# Redesigning a minibinder for a Mycolicibacterium histidine kinase domain-containing protein

The target was a histidine kinase domain-containing protein from Mycolicibacterium.

Target sequence: MSSAAEEVFLDDVLVKHAGRLQRQTALSIRTDLHPTYVVGDPAALNEAVAGLVDHALSNAVSVIDLAVCRHGAEAIITVGDDGPCAAAEALAERQRGLDRVARIVSGHGGALTISDRAPCGTSVTARLPSTRQRHIRPLNDATSPG

Starting binder: MSEEEEEDYEEMRAFRRKVLLELLNKGYISYEEFEEFISSELREAFKMLREKIKKLEDPELKEFLEEIDEYLEYFYEQ

The two are predicted to dock like this:
């Protein structure tokens, strides 16, 4: 974080990936996106989201779910798929391709978790510290248009 | 543009994004439509959103109409 940390709209990052997925796959891409802010490295955060999306893409049968919201002082990103049941899979297999995502999220003060979905599929959740954007209301104190 | 005007525009942009995400989440607009709305002038975006929401029978979205009308009044008085 010694480089300039920037305000990043996670919902914008996810919308762009959702649009790409919808154009490039036959999957149903469902969203539950809400305005959500973090301060961090925009390129790194985009790479983390891309990693979450790529993990879901490698598993999905028909659906990918993308969500982001703020809960308390945290931004919560969740990417879910309807892939195979993971009951017999080793933990390492389920975590494949998520090491870099975990490092980026941890570098931003957050944590990454993996859970099962009912009836099958995987949900990967990234939690990051989130602060209210000062200059915007409904995002506080506005700045110039553009 | 004064600091107060800049704050008003930032508030309007934030509200526009909130409305557009709700429309997207509910499937009422495509991703292409989302991009068109987010890149258009605020007055035009609010005019188009107002008309679109009025034609939808979704009470959650109709809650946005009051604030949209307030912002459209802002542009009228400019």
């Amino acid at each position: 974080m010694s480089s300039a940390a920037e305000e990043v709209f996670l919902d914008d990052v996810l919308v762009k990936h959702a649009g790409r997925l919808q154009r490039q796959t036959a999957l149903s891409i469902r969203t539950d996106l809400h305005p959500t802010y973090v301060v961090g490295d925009p390129a790194a955060l985009n790479e983390a989201v891309a990693g979450l999306v790529d993990h879901a893409l490698s598993n999905a049968v028909s659906v990918i779910d993308l969500a982001v919201c703020r809960h308390g002082a945290e931004a919560i990103i969740t990417v879910g798929d309807d892939g195979p049941c993971a009951a017999a899979e080793a933990l390492a297999e389920r975590q494949r391709g998520l090491d870099r995502v975990a490092r980026i999220v941890s570098g931003h003060g957050g944590a990454l978790t993996i859970s099962d979905r009912a009836p099958c599929g995987t949900s990967v959740t990234a939690r990051l510290p989130s602060t209210r954007q000062r200059h915007i209301r409904p995002l506080n104190d506005a700045t110039s248009p553009g | 543009m004064s600091e107060e005007e800049e704050e008003d525009y930032e508030e309007m942009r934030a509200f526009r994004r909130k409305v557009l995400l709700e429309l997207l989440n509910k499937g009422y607009i495509s991703y292409e439509e989302f991009e068109e709305f987010i890149s258009s002038e605020l007055r035009e975006a609010f005019k188009m959103l107002r008309e679109k929401i009025k034609k939808l029978e979704d009470p959650e979205l109709k809650e946005f109409l009051e604030e949209i009308d307030e912002y459209l009044e802002y542009f009228y008085e400019q």

Every structure and binding effect described here was predicted by computation, not measured.

## Design 1: E3L, Y9W, Y31H

Together, E3L, Y9W and Y31H were predicted to impair binding severely. The binder's Y31, on helix 2, had rested against target A18, G19, Q22 and T31 and hydrogen-bonded to the backbone of target I29. Binder Y9 had met target P145, while E3 had no lasting partner. The variant could not be placed reliably. Perhaps histidine was too small and polar for that broad patch, though Y9W may also have contributed.

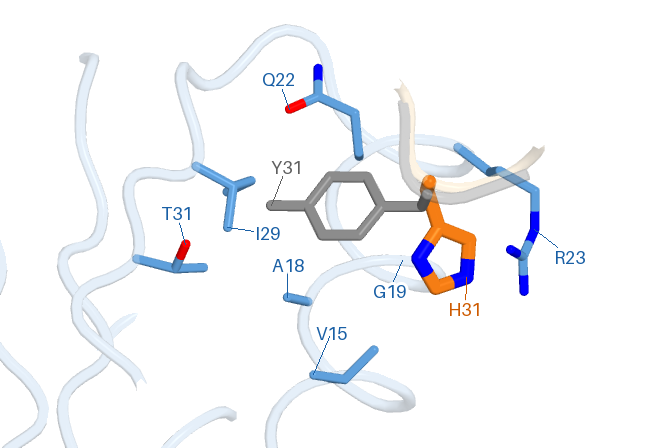
Y31H overlaid on the earlier pose, with the old side chain gray, the new one orange, and target residues including A18, Q22 and I29 blue. Here and below, any dashes link polar atoms that lie close in one sampled model; the discussion ignores those that don't recur across predictions.

## Design 2: R13P, L24E

Predicted affinity fell steeply with R13P and L24E, so the starting binder remained the parent. Its R13 had only grazed target T143, and L24 had leaned on target V15. No dependable binding mode emerged. Proline, lacking a backbone amide hydrogen, may have disrupted helix 1, and glutamate would have put a charge beside a nonpolar valine.

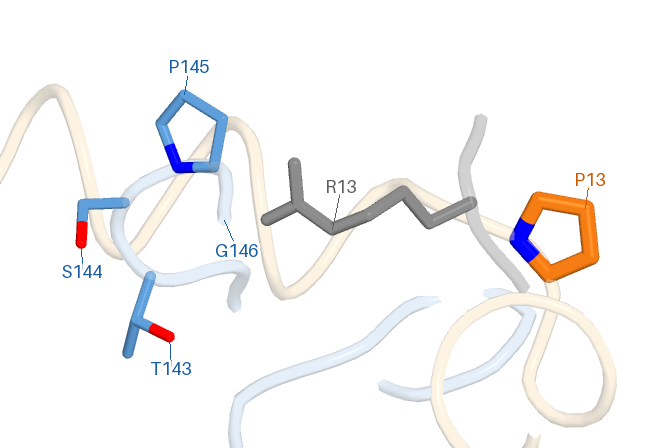
R13P overlaid on the earlier pose, near target T143 through G146.

## Design 3: E11M, K18M, Y31F

The replacements E11M, K18M and Y31F brought a predicted gain, and this design became the parent. As the binder shifted, M18 settled against target P35, which lysine had only brushed, plausibly a better nonpolar match. F31 kept tyrosine's packing partners but lost the hydrogen bond to target I29, and M11 gave up contact with target R137. Both interactions seemed dispensable, although no single replacement could be credited.

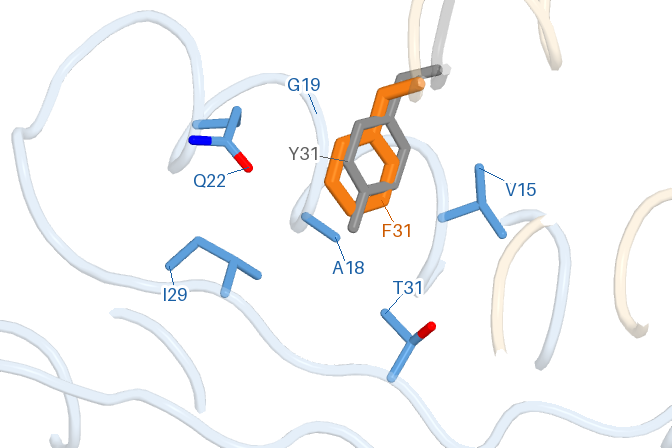
Y31F among target A18, G19, Q22, I29 and T31.

## Design 4: L21R, L24Y

With L21R and L24Y, the design scored far below the parent. Binder L21 had nestled among target D11, L33, H34 and P35, with L24 against target V15. The variant's position was uncertain. Although arginine can pair with aspartate, its long, charged side chain probably fitted poorly in leucine's place, and tyrosine added bulk nearby.

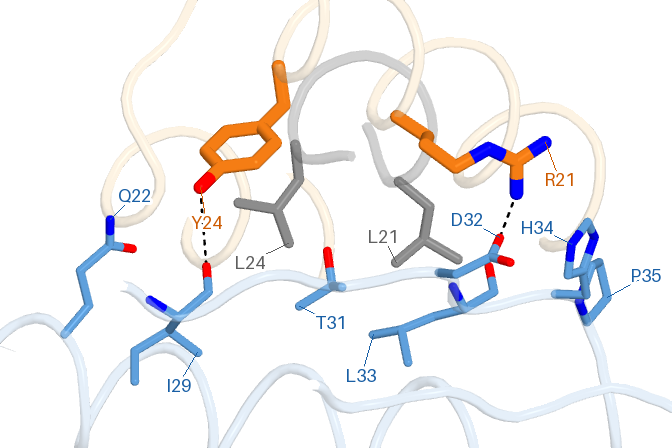
L21R and L24Y with target Q22, I29 and T31 through P35.

## Design 5: E10L, L21M, F31Y

Combining E10L, L21M and F31Y gave a large predicted loss. The binder adopted a different pose: L10 met target F9 and P35, M21 moved to target A18, and Y31 lay against target G19, R20 and R23 while hydrogen-bonding to the backbone of target K16. These new contacts apparently did not compensate for positions 21 and 31 leaving their original sites.

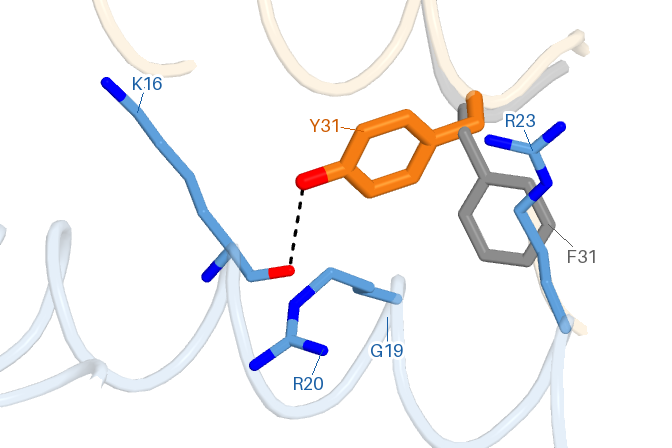
F31Y near target K16, G19, R20 and R23, with the old binder overlaid on the new pose.

## Design 6: E10M, R17I

E10M and R17I were predicted to diminish binding sharply. In the parent, R17 formed salt bridges with target D11 and D12, whereas E10 only skimmed target H135. The variant had no trustworthy placement. Isoleucine cannot pair with carboxylates, so losing the positive charge was a likely cause.

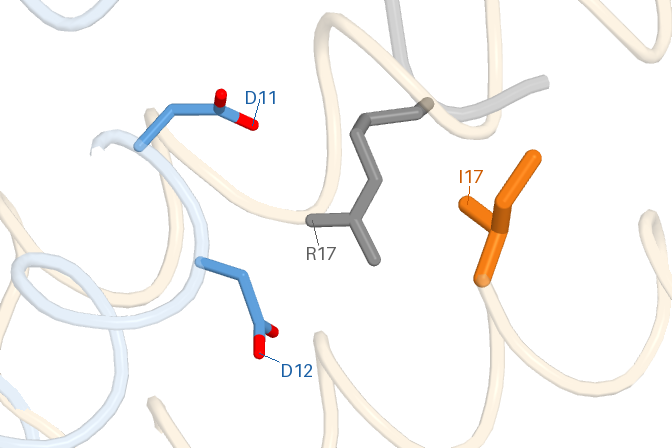
R17I overlaid on the earlier pose, beside target D11 and D12.

## Design 7: D8N, A14L, E51A

Predicted affinity held roughly steady with D8N, A14L and E51A, and the parent was retained. In a shifted pose, L14 reached target P35 and I136, which alanine had not steadily engaged. Binder positions 8 and 51 remained without lasting partners. Extra contact did not automatically make a better design.

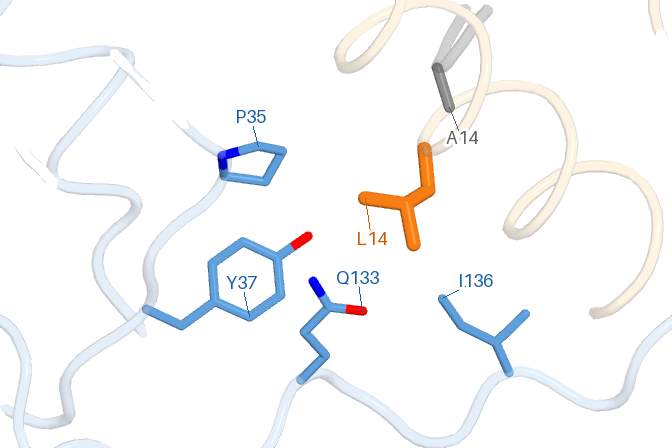
A14L with target P35, Y37, Q133 and I136.

## Design 8: E10V, L21F, F34W

A large predicted loss followed E10V, L21F and F34W. The binder shifted, with F21 gaining target V15 but losing target H34. W34 still met target V15, and V10 lost glutamate's faint contact with target H135. The larger side chains may have disturbed the fit, but the contacts did not explain so steep a drop.

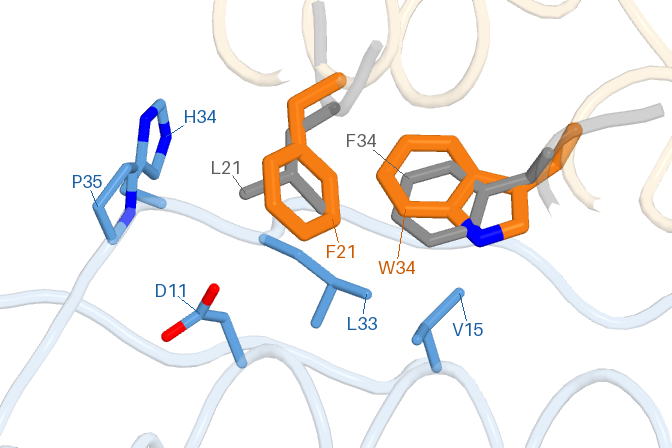
L21F and F34W with target D11, V15 and L33 through P35.

## Design 9: E10Q, L21F

The design carrying E10Q and L21F scored far below the parent. F21 lost target H34 and P35, while both it and binder F31 picked up target V15. Q10 had no stable partner. Together with design 8, this suggested that branched leucine suited the site better than a flat ring, although position 10 changed both times.

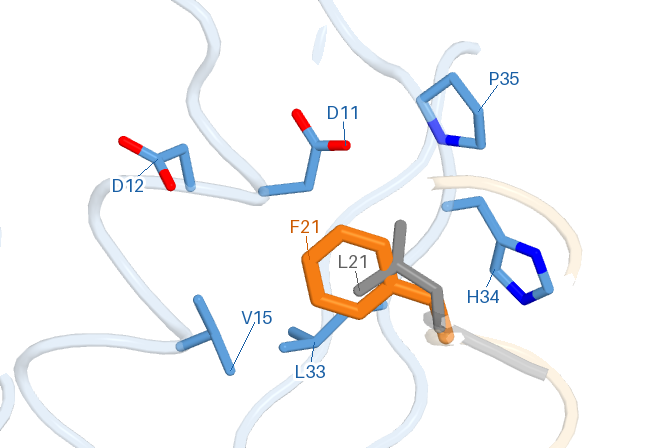
L21F with target D11, D12, V15 and L33 through P35.

## Design 10: E10P, L21M, F31W

E10P, L21M and F31W were predicted to impair binding greatly. They altered both of the binder's broadest packing residues, L21 and F31, and put proline into helix 1. With no reliable model of the complex, helix distortion, a poorly fitting methionine and an oversized tryptophan all remained possible causes.

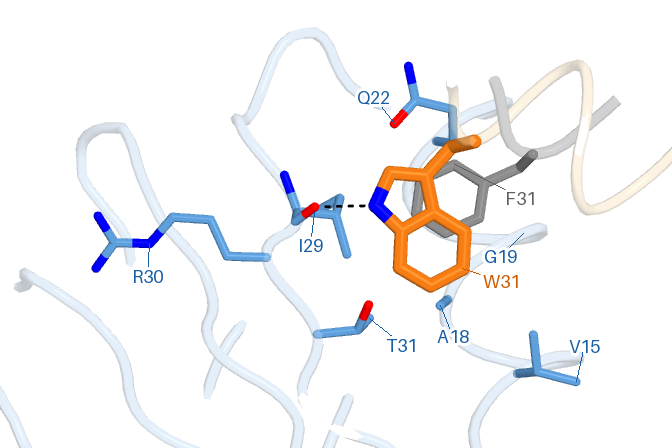
F31W with target V15, A18, G19, Q22 and I29 through T31.

## Design 11: R17E, N25Q, F34W

After R17E, N25Q and F34W, predicted affinity fell drastically. Binder N25 had lain against target T31 and D32, hydrogen-bonding to that threonine and the backbone of target L33. The variant could not be positioned with confidence. Glutamine's extra carbon may have spoiled that geometry, while E17 would likely repel target D11 and D12. The effect of W34, at the position facing target V15, was unclear.

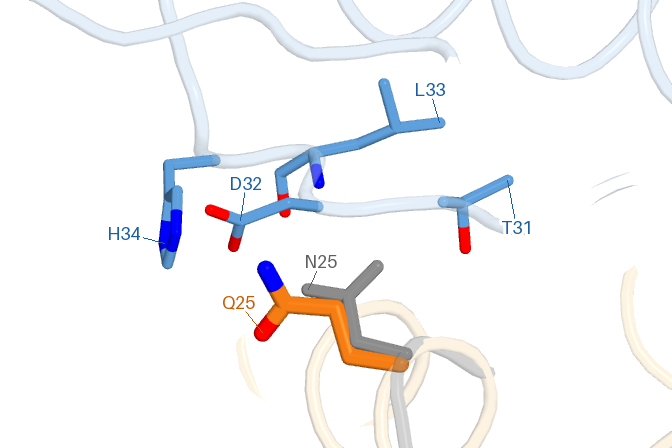
N25Q overlaid on the earlier pose, beside target T31 through H34.

## Design 12: E10Q, L24I, F31Y

Introducing E10Q, L24I and F31Y produced a predicted loss. I24 lost leucine's packing with target V15 and merely grazed target T31, and Q10 made no lasting contact. Y31 exchanged target T31 for target V15 without recovering its original hydrogen bond. Poorer packing was a plausible cause, as was isoleucine's weaker preference for helices.

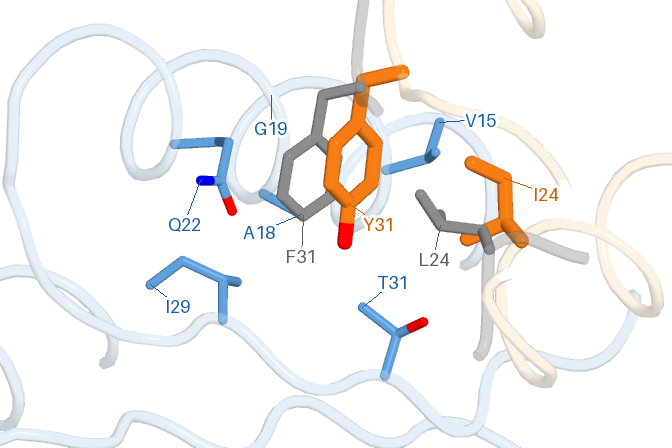
F31Y and L24I with target V15, A18, Q22 and T31.

## Design 13: D8N, R17K

D8N and R17K were predicted to improve binding, and both were carried into the new parent. The pose shifted, with K17 preserving the salt bridges to target D11 and D12. Binder N8 had no steady partner and had appeared in the neutral design 7, making R17K the likelier contributor. Lysine may have fitted the acidic pair more comfortably, though its unchanged partners did not reveal why.

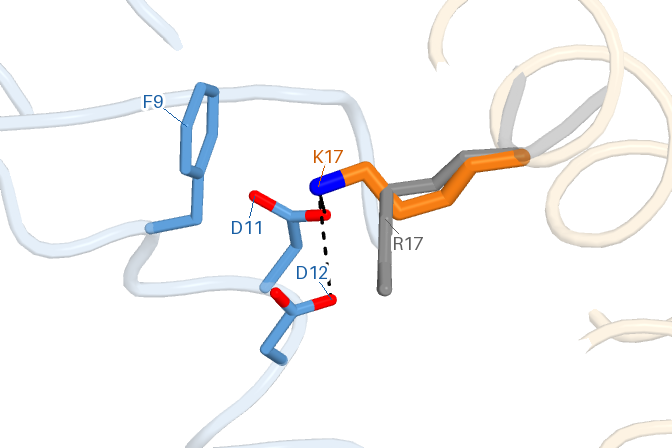
R17K near target F9, D11 and D12, with the old binder overlaid on the new pose.

## Design 14: M11Q, E22Q, E35D

With M11Q, E22Q and E35D, the design scored about level with the parent and was not kept. As the binder shifted, Q11 traded a glancing contact with target H135 for packing against target R137. Q22 lost a faint contact with target H34, and binder position 35 stayed unengaged. These peripheral positions appeared tolerant.

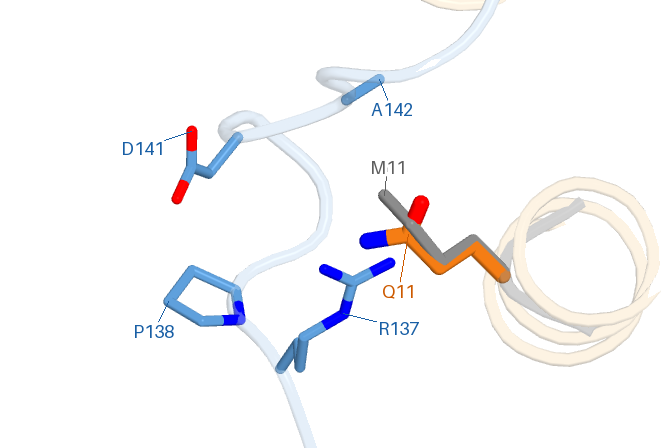
M11Q near target R137, P138, D141 and A142, with the old binder overlaid on the new pose.

## Design 15: A14L, E22Q, K47L

A14L, E22Q and K47L left predicted affinity essentially unchanged, so the parent stood. Binder A14 had brushed target H135 and I136; after a shift, L14 rested on target P35. Neither Q22 nor L47 engaged the target steadily. As in design 7, leucine found a nonpolar partner without evident benefit.

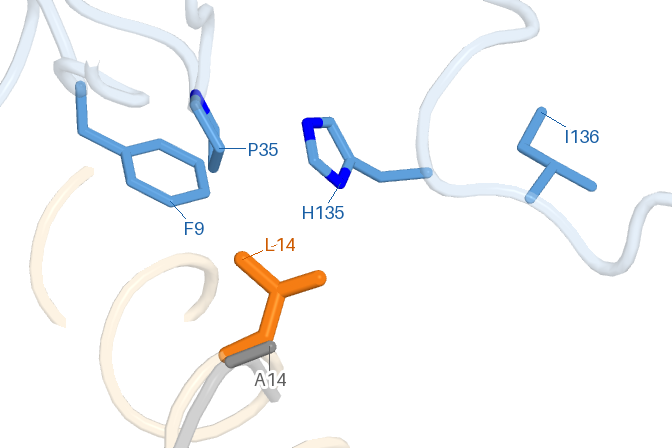
A14L with target F9, P35, H135 and I136.

## Design 16: A14P, L24I

Pairing A14P with L24I was predicted to diminish binding severely. The pose shifted, yet only light contacts disappeared: position 14 left target H135 and I136, and position 24 left target V15 while still skimming target T31. Since leucine had been tolerated at position 14, proline's strain on the helix was a reasonable suspect. L24I, also present in design 12, may have contributed.

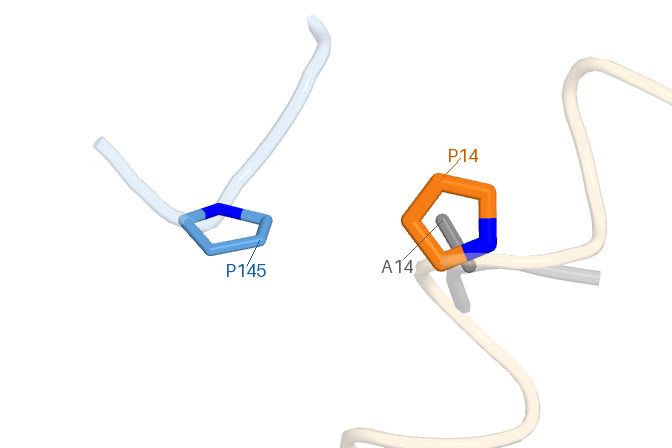
A14P near target P145, with the old binder overlaid on the new pose.

## Design 17: E22Y, N25R

Predicted affinity fell with E22Y and N25R. In a shifted pose, R25 formed a salt bridge with target D32 but lost asparagine's hydrogen bonds to target T31 and L33. Y22 found no lasting partner. The short amide's well-placed hydrogen bonds were probably worth more than the new charge pair.

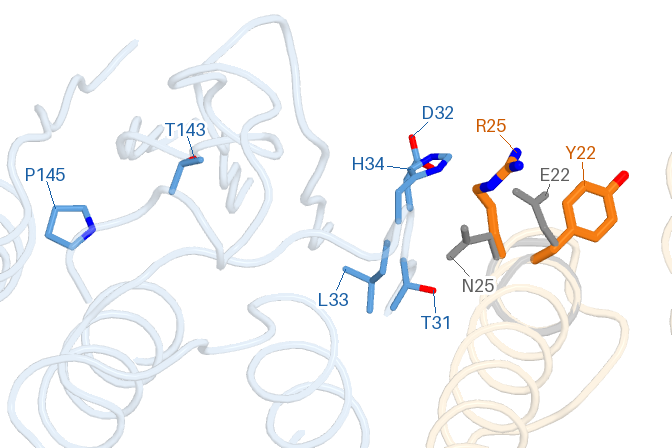
N25R and E22Y with target T31 through H34, T143 and P145.

## Design 18: E22D, F34L

The design with E22D and F34L scored below the parent. L34 scarcely reached target V15, which phenylalanine had packed against, and D22 lost a light contact with target H34. The shifted binder brought K17 against target P35 and E35 into a salt bridge with target R23. These additions apparently did not offset the smaller side chain's reduced packing.

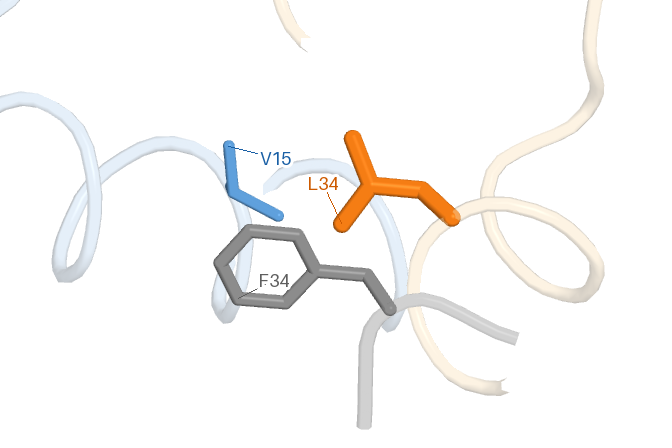
F34L beside target V15.

## The final design

Design 13 was the best overall, carrying D8N, E11M, R17K, K18M and Y31F. It showed a large predicted gain over the start, and its interface was modelled with confidence.

Final binder: MSEEEEENYEMMRAFRKMVLLELLNKGYISFEEFEEFISSELREAFKMLREKIKKLEDPELKEFLEEIDEYLEYFYEQ

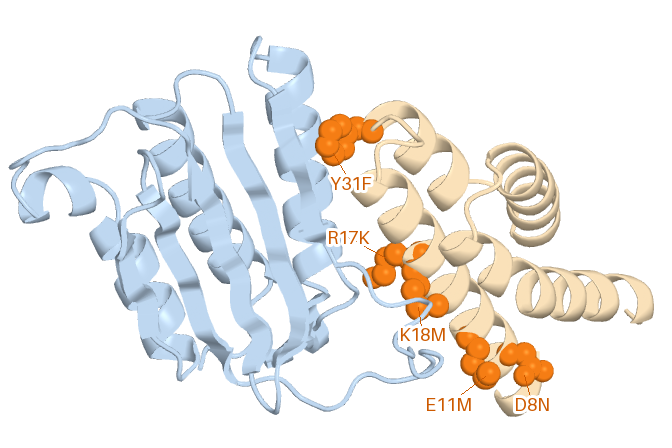
The whole final complex, with the target pale blue, the binder pale orange and side chains differing from the start as orange spheres.

## What this target wants from a binder

The predictions favored an interface carried by helices 1 and 2. On helix 1, they favored a positive charge at position 17, preferably lysine, for target D11 and D12; leucine at 21 for target D11 and L33 through P35; and asparagine at 25 for hydrogen bonds to target T31 and L33. The best design also placed methionine at 18, against target P35 and L139, and retained leucine at 24. On helix 2, phenylalanine was favored at 31, spanning target A18, G19, Q22, I29 and T31, and at 34, against target V15.

At the edge, binder E7 and E10 met target H135, E10 through a hydrogen bond, and binder E67 formed a salt bridge with target R137. Every design replacing E10 fared worse, but each also changed a central position. Because replacements always came in groups, individual preferences remained inferences.

The predictions argued against proline in helix 1, removing the positive charge at 17, replacing the leucines at 21 and 24, lengthening the side chain at 25, or resizing those at 31 and 34. They favored preserving these contacts over trading them for new ones.